User: The target is a beta-ketoacyl synthase N-terminal domain-containing protein from Kribbella sandramycini.

Target sequence: MIEVHDLIVLAEGRWPEPGDDVPPGVPGFIGSAFSPLAAAAAGRCLERTPEAAGATGIVLETAGDRDSATQVAELVAAGKRVGPLWFFQSVPNSIAGWIAARWDLRGPVVCVTDGGTDEAALLIGDGDADRVLIVQVEADQAFARIVTAGDEL

Starting minibinder: MKRRKRKLSPEFKEAAKFAIKVFKEGLKKTKDPDEKEMFSGQIFLLENQLAFGVESNEELIKKALKKAKEDYKKGKNPYRSVMKLVDALFTR

Folding the sequences together gives this model.
Amino acid sequence: MIEVHDLIVLAEGRWPEPGDDVPPGVPGFIGSAFSPLAAAAAGRCLERTPEAAGATGIVLETAGDRDSATQVAELVAAGKRVGPLWFFQSVPNSIAGWIAARWDLRGPVVCVTDGGTDEAALLIGDGDADRVLIVQVEADQAFARIVTAGDEL
Amino acid sequence: MKRRKRKLSPEFKEAAKFAIKVFKEGLKKTKDPDEKEMFSGQIFLLENQLAFGVESNEELIKKALKKAKEDYKKGKNPYRSVMKLVDALFTR
Repeated sequence: MIEVHDLIVLAEGRWPEPGDDVPPGVPGFIGSAFSPLAAAAAGRCLERTPEAAGATGIVLETAGDRDSATQVAELVAAGKRVGPLWFFQSVPNSIAGWIAARWDLRGPVVCVTDGGTDEAALLIGDGDADRVLIVQVEADQAFARIVTAGDEL
Repeated sequence: MKRRKRKLSPEFKEAAKFAIKVFKEGLKKTKDPDEKEMFSGQIFLLENQLAFGVESNEELIKKALKKAKEDYKKGKNPYRSVMKLVDALFTR
């Protein structure tokens, strides 16, 4: 095991940035702004990231998509027929999957409520990923960073 | 020096493969383009987790897998319990 104490930030992105409005919609993620915010911040970060070989992990740091989860619970309680899209979007890792598929990110995916930077350092230090996209999602904004080991060089 | 090769428990692997099975069945049945994309994304994510993932809470996975298999066997809409299983596979 190689301990990684310092991370280098290769790129950042967030939504909103100056001049931004509502983030672009993500097909199938209609229950809240959670997934559109995550995707917009992640996409902006990745567009700014130099192409590199190797495993890219995702760490999604969030308290969860409360609005989508509430809507699913209400539909189920009402005895309504609930399609798979509602269940997918109510679980935070679903947008991580969408991002990974769209950007062909191959590496571990981990969801945490706190300590996303520390989790990324562990993944890199344990050799599970060469770099990690950290996505922090809040109620009305998201912030993404892609990081790698500072002492690798 | 510890090797970086992933050691996932048999329960973790079984859970991920079960979820993939359910989503592949859903992918074959659906005509909705948004559903197709979501199923494909979940399959990609789970296959990625089997190849590169890290272990999570084994007890939670065992519980979630049991519930998901019960719902599947009964012919119930499997997606609520399978997505809770997927959540368990990725949450630390």

Model: All structures here are computed rather than measured, as is every verdict on whether a mutation helps, harms or preserves binding.

User: What happens with tryptophan in place of Met38, in the binder's second helix?

Model: Predicted affinity is lower. Met38 lies against the target's Gly28, Phe29, Leu85 and Phe88. Tryptophan keeps the hydrophobic partners and reaches Ser94, but leaves Gly28. Around it, the binder's Phe23 and Gln42 lose contact with target Phe88, and its Phe39 with Pro84. Binder Tyr79 picks up Phe88 and Gln42 gains a hydrogen bond to the Ser94 backbone, yet the rigid ring seems to disturb more than it adds. The starting design remains the current lead.

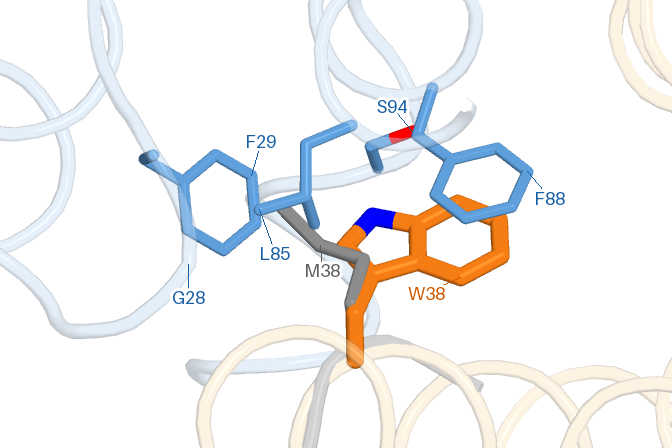
Tryptophan in place of Met38 near target Phe29, Leu85 and Phe88, with the old side chain gray, the new one orange and the target's residues blue. In every panel, a dashed line is a polar contact in that particular model; the description keeps to bonds found in a majority of the models.

User: And alanine in place of Leu45, further along that helix?

Model: The modelled interface improves, and this becomes the current lead. Leucine rests on the target's Asn93, Gly97 and Val109, whereas alanine only grazes Gly97 and Val109. Meanwhile, binder Met38 gains target Trp98, and Gln42 settles against Ser94, shifting its hydrogen bond to that residue's backbone, although Asn48 loses touch with target Arg106. A plausible reading is that leucine props the helix away from the surface and a smaller side chain lets it seat better.

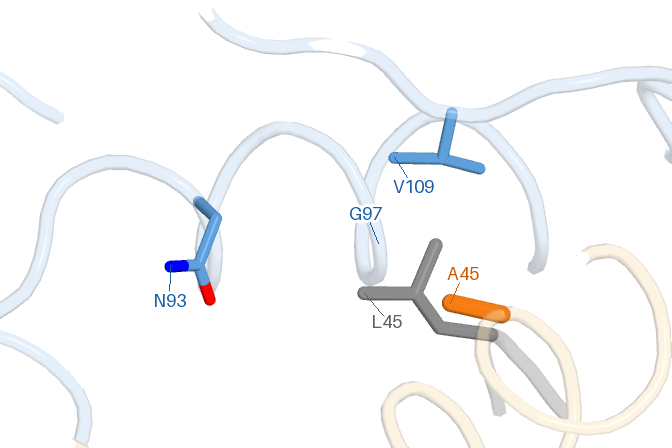
Alanine in place of Leu45, with target Asn93, Gly97 and Val109.

User: With Ala45 carried forward, what about phenylalanine in place of Gln42?

Model: That design is less likely to bind, by the model, and is set aside. Both side chains touch the target's Phe88 and Ser94, but only glutamine can hydrogen-bond to the Ser94 backbone. Binder Met38 also loses target Trp98, while Tyr79 gains Phe88. Covering a polar spot with a ring that offers it no partner is the likely cost.

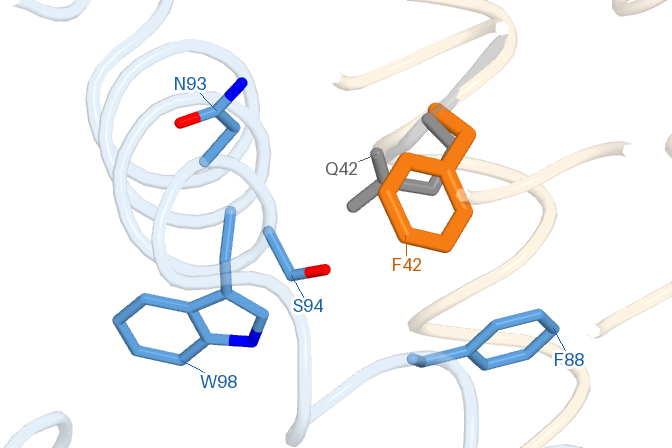
Phenylalanine in place of Gln42, with target Phe88, Asn93, Ser94 and Trp98.

User: How does alanine fare in place of Val54, in the loop after the second helix?

Model: Predicted affinity is about the same, so the current lead stands. Valine touches the target's Asp128, and alanine has no lasting contact with the target. A hydrophobic group beside a charged aspartate probably contributes little, which would make it cheap to lose.

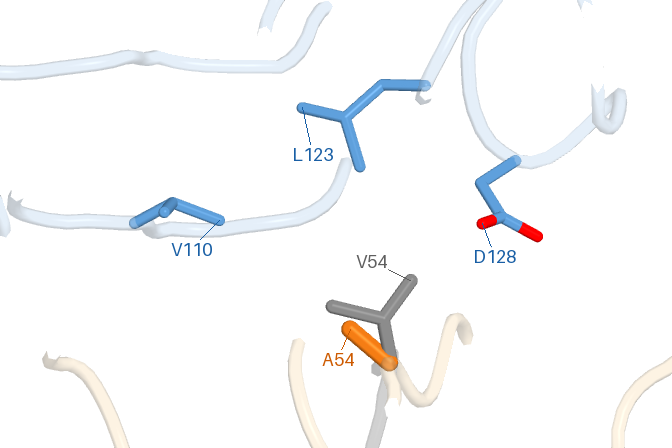
Alanine in place of Val54, with target Val110, Leu123 and Asp128.

User: What about isoleucine in place of Val54?

Model: The mutation is computed to be neutral and is not kept. Isoleucine meets target Asp128 just as valine does, and its extra carbon finds no new partner. Within this range, size appears to matter little here.

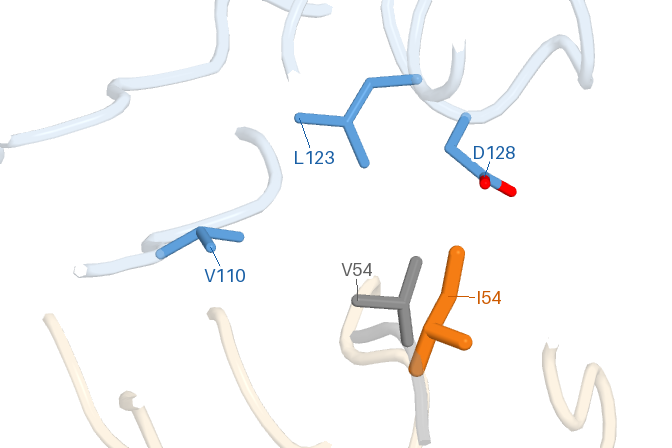
Isoleucine in place of Val54, with target Val110, Leu123 and Asp128.

User: Back in the second helix, what does threonine do in place of Gly41?

Model: The modelled interface is neither better nor worse, and the current lead stays. Glycine only skims the target's Gly97 and Ala101, while threonine makes firmer contact with Gly97 and reaches Trp98. Binder Gln42 also gains a hydrogen bond to Ser94. However, the binder's Glu37 and Met38 stop resting against Trp98, and its Asp34 leaves target Pro27. The branched side chain seems to win its contacts at its neighbors' expense.

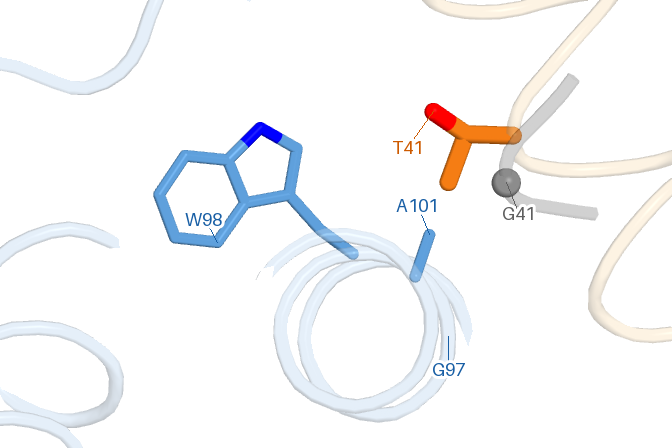
Threonine in place of Gly41, with target Gly97, Trp98 and Ala101.

User: And phenylalanine in place of Asp34, near the start of that helix?

Model: Binding is expected to be much as before, so Asp34 stays. Aspartate lies against Pro27 and Gly28 in a target loop, and phenylalanine touches only Pro27. Aromatic rings often stack well on proline, but any such benefit here may be offset by the loss of Gly28.

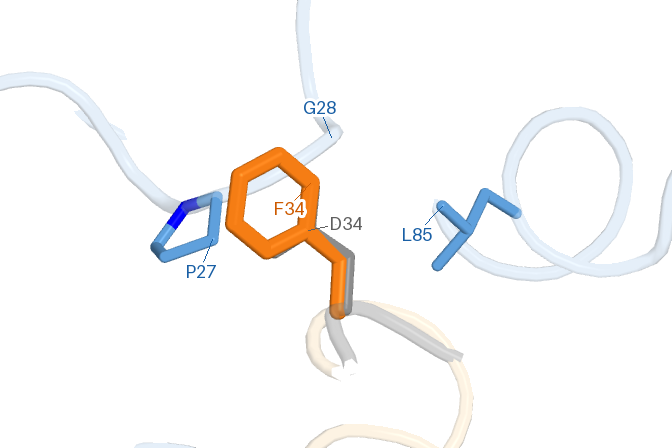
Phenylalanine in place of Asp34, with target Pro27, Gly28 and Leu85.

User: What does the next round show, with lysine in place of Gln42?

Model: Predicted affinity holds roughly level, and the current lead keeps glutamine. Lysine preserves the contacts with target Phe88 and Ser94, and trades the bond to the Ser94 backbone for hydrogen bonds to Asn93 and Ser94. Elsewhere, binder Asp34 gains a hydrogen bond to the target's Gly28 backbone, while binder Asp87 loses its bond to Asn93. Taken with the phenylalanine result, this suggests that the position suits a flexible side chain with a hydrogen-bonding tip.

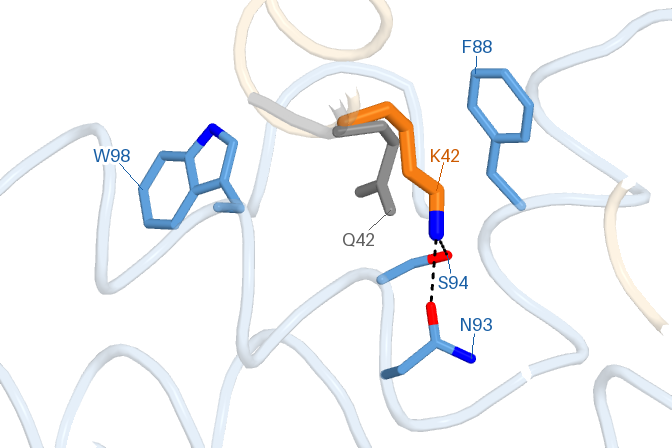
Lysine in place of Gln42, with target Phe88, Asn93, Ser94 and Trp98.

User: How about methionine in place of Phe44, also in the second helix?

Model: This is expected to be a weaker binder, so it is dropped. Phe44 spreads across the target's Ala100, Ala101, Asp104, Leu105 and Arg106, where a helix runs into a loop. Methionine reaches most of that patch but misses Leu105. Its thin chain probably covers the surface less fully than a flat ring does.

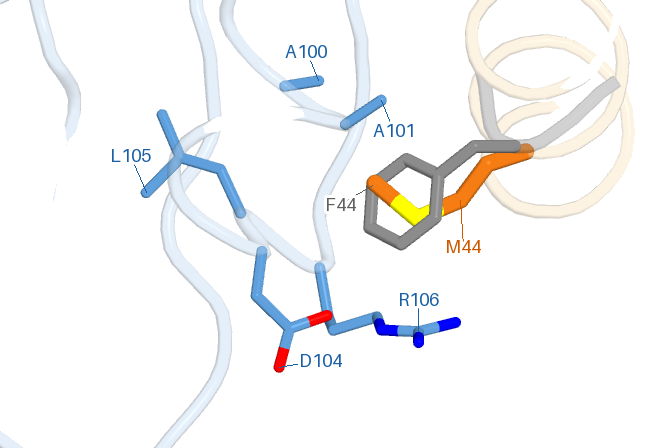
Methionine in place of Phe44, with target Ala100, Ala101, Asp104, Leu105 and Arg106.

User: And leucine in place of Phe44?

Model: The modelled interface deteriorates, and Phe44 stays. Of the ring's partners on the target, leucine retains only Ala101. The binder's Glu37 and Met38 also lose their packing against Trp98, and its Asp34 leaves Pro27, though Gln42 gains a hydrogen bond to Ser94. Both replacements are hydrophobic, so the ring's breadth and reach appear to be what count.

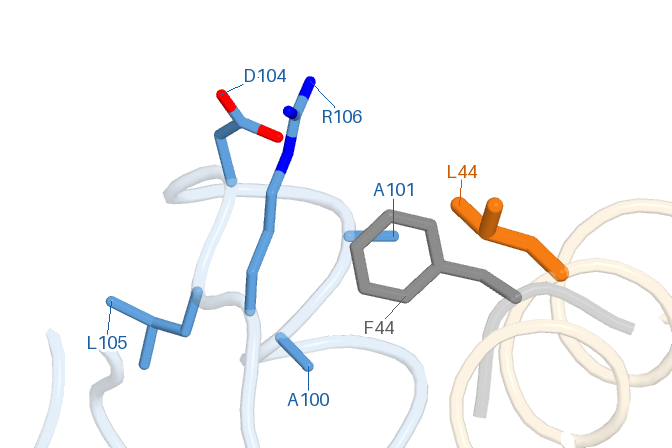
Leucine in place of Phe44, with target Ala100, Ala101, Asp104, Leu105 and Arg106.

User: What comes of phenylalanine in place of Met38?

Model: It is computed to be unfavorable and is not carried forward. In the current lead, Met38 touches the target's Phe29, Leu85, Phe88 and Trp98. Phenylalanine gives up Trp98, and binder Gln42 no longer nestles against Phe88 and Ser94, although Asn48 regains target Arg106. As with tryptophan, a ring here unsettles Gln42, which suggests that methionine's flexibility lets it fill this hydrophobic site without crowding.

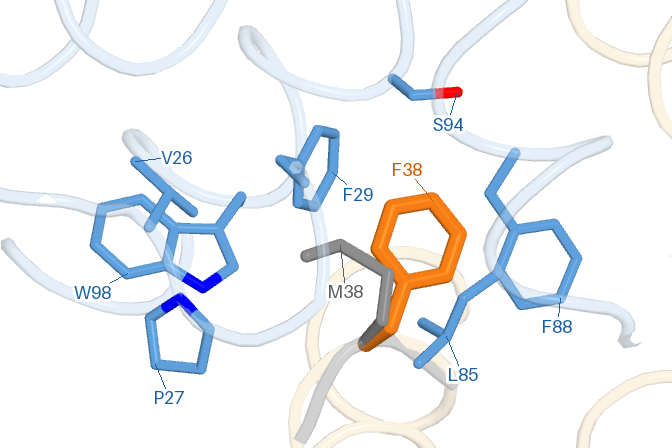
Phenylalanine in place of Met38, with target Phe29, Leu85, Phe88 and Trp98 among the residues drawn.

User: In the binder's fourth helix, what about leucine in place of Asp87?

Model: The design is about as likely to bind, by the model, and the current lead is unchanged. Aspartate touches target Val91 and hydrogen-bonds to Asn93. Leucine instead leans on Pro92 and Asn93, so a polar interaction is exchanged for nonpolar contact of apparently similar worth.

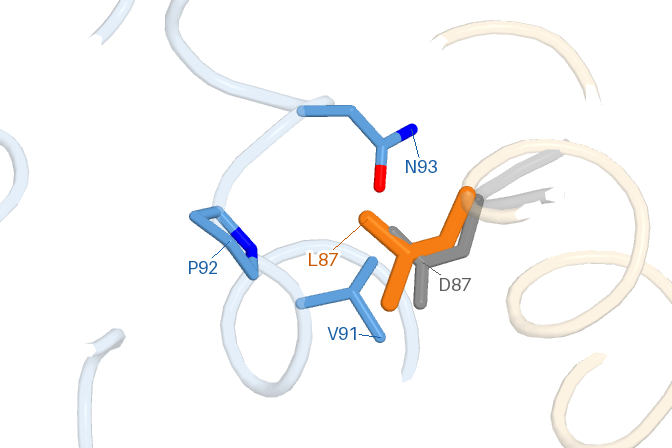
Leucine in place of Asp87, with target Val91, Pro92 and Asn93.

User: What happens with serine in place of Gly41?

Model: Predicted affinity is higher, and Ser41 joins Ala45 in the current lead. Where glycine only brushes the target's Gly97 and Ala101, serine sits against Trp98. Threonine reaches Trp98 too, but serine does so while the binder's Glu37 and Met38 keep their hold on it. The inference is that there is room for a small, unbranched side chain, and that threonine's extra methyl cancels the benefit.

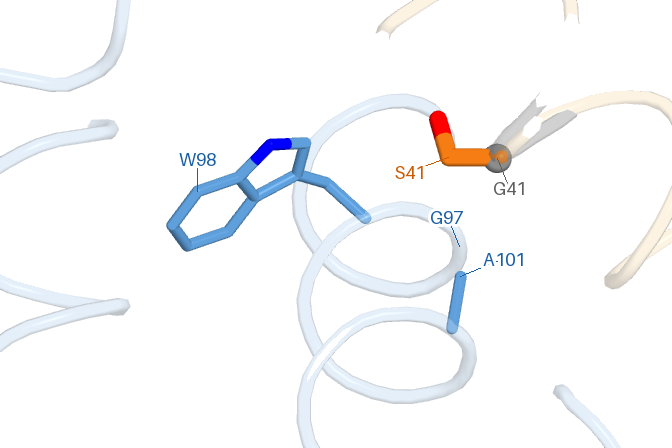
Serine in place of Gly41, with target Gly97, Trp98 and Ala101.

User: And glutamate in place of Arg3, in the binder's N-terminal tail?

Model: The charge reversal is computed to make little difference and is not kept. Arginine has only a glancing contact with target Gly127, and glutamate has no consistent partner on the target. Binder Gln49 also loses its packing against target Val109, with no evident cost. This part of the tail seems peripheral to the interface.

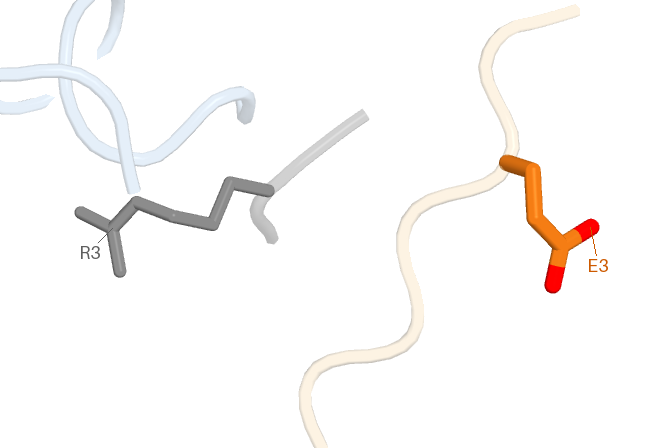
Glutamate in place of Arg3, with the old binder laid onto the new pose and no target residue close enough to be drawn.

User: How does arginine fare in place of Phe52, toward the end of the second helix?

Model: Expected binding strength is essentially unchanged, so Phe52 stays. Its ring lies along the target's loop at Arg106, Gly107 and Pro108. Arginine keeps Pro108, reaches Ala55 and hydrogen-bonds to the Asp128 backbone, while binder Asn48 takes up contact with Arg106. The new interactions appear to balance the lost ones.

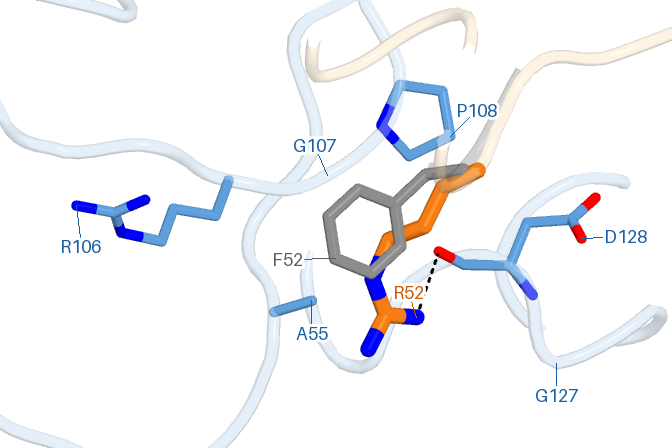
Arginine in place of Phe52, with target Ala55, Arg106, Gly107, Pro108, Gly127 and Asp128.

User: Which design is best overall?

Model: It is the one with alanine in place of Leu45 and serine in place of Gly41. Its predicted affinity is far higher than the starting design's, and its interface is modelled with confidence.

Final sequence: MKRRKRKLSPEFKEAAKFAIKVFKEGLKKTKDPDEKEMFSSQIFALENQLAFGVESNEELIKKALKKAKEDYKKGKNPYRSVMKLVDALFTR

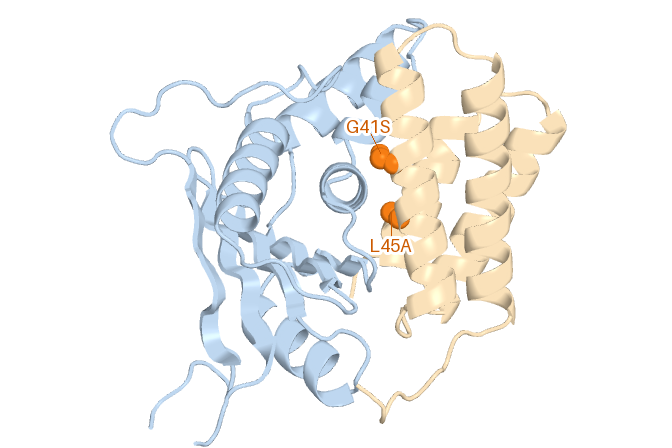
The whole final complex, with the target pale blue, the binder pale orange and the side chains that differ from the start as orange spheres.

User: What does this target want from a binder?

Model: The predictions favor a closely seated second helix with small side chains facing the target around Gly97 and Trp98: alanine at binder position 45 and serine at 41. Beside them, they favor flexible methionine at 38 among target Phe29, Leu85, Phe88 and Trp98, a hydrogen-bonding glutamine or lysine at 42 near Ser94, and phenylalanine at 44 across the stretch from Ala100 to Arg106.

Other modelled contacts go untested by mutation. The binder's Phe23, Phe39, Tyr79 and Met83 gather around target Pro84, Phe87 and Phe88. Its Asn48 and Gln49 hydrogen-bond to the target backbone at Leu105, Gly107 and Val109. Its Phe90 and Arg92 pair backbone to backbone with target Cys111, and Arg92 forms a salt bridge with Glu119.

Binder positions 3, 34, 52, 54 and 87 tolerate the substitutions tried, without predicted gain. The predictions argue against aromatic rings at 38 or 42, methionine or leucine at 44, and the bulk of leucine at 45.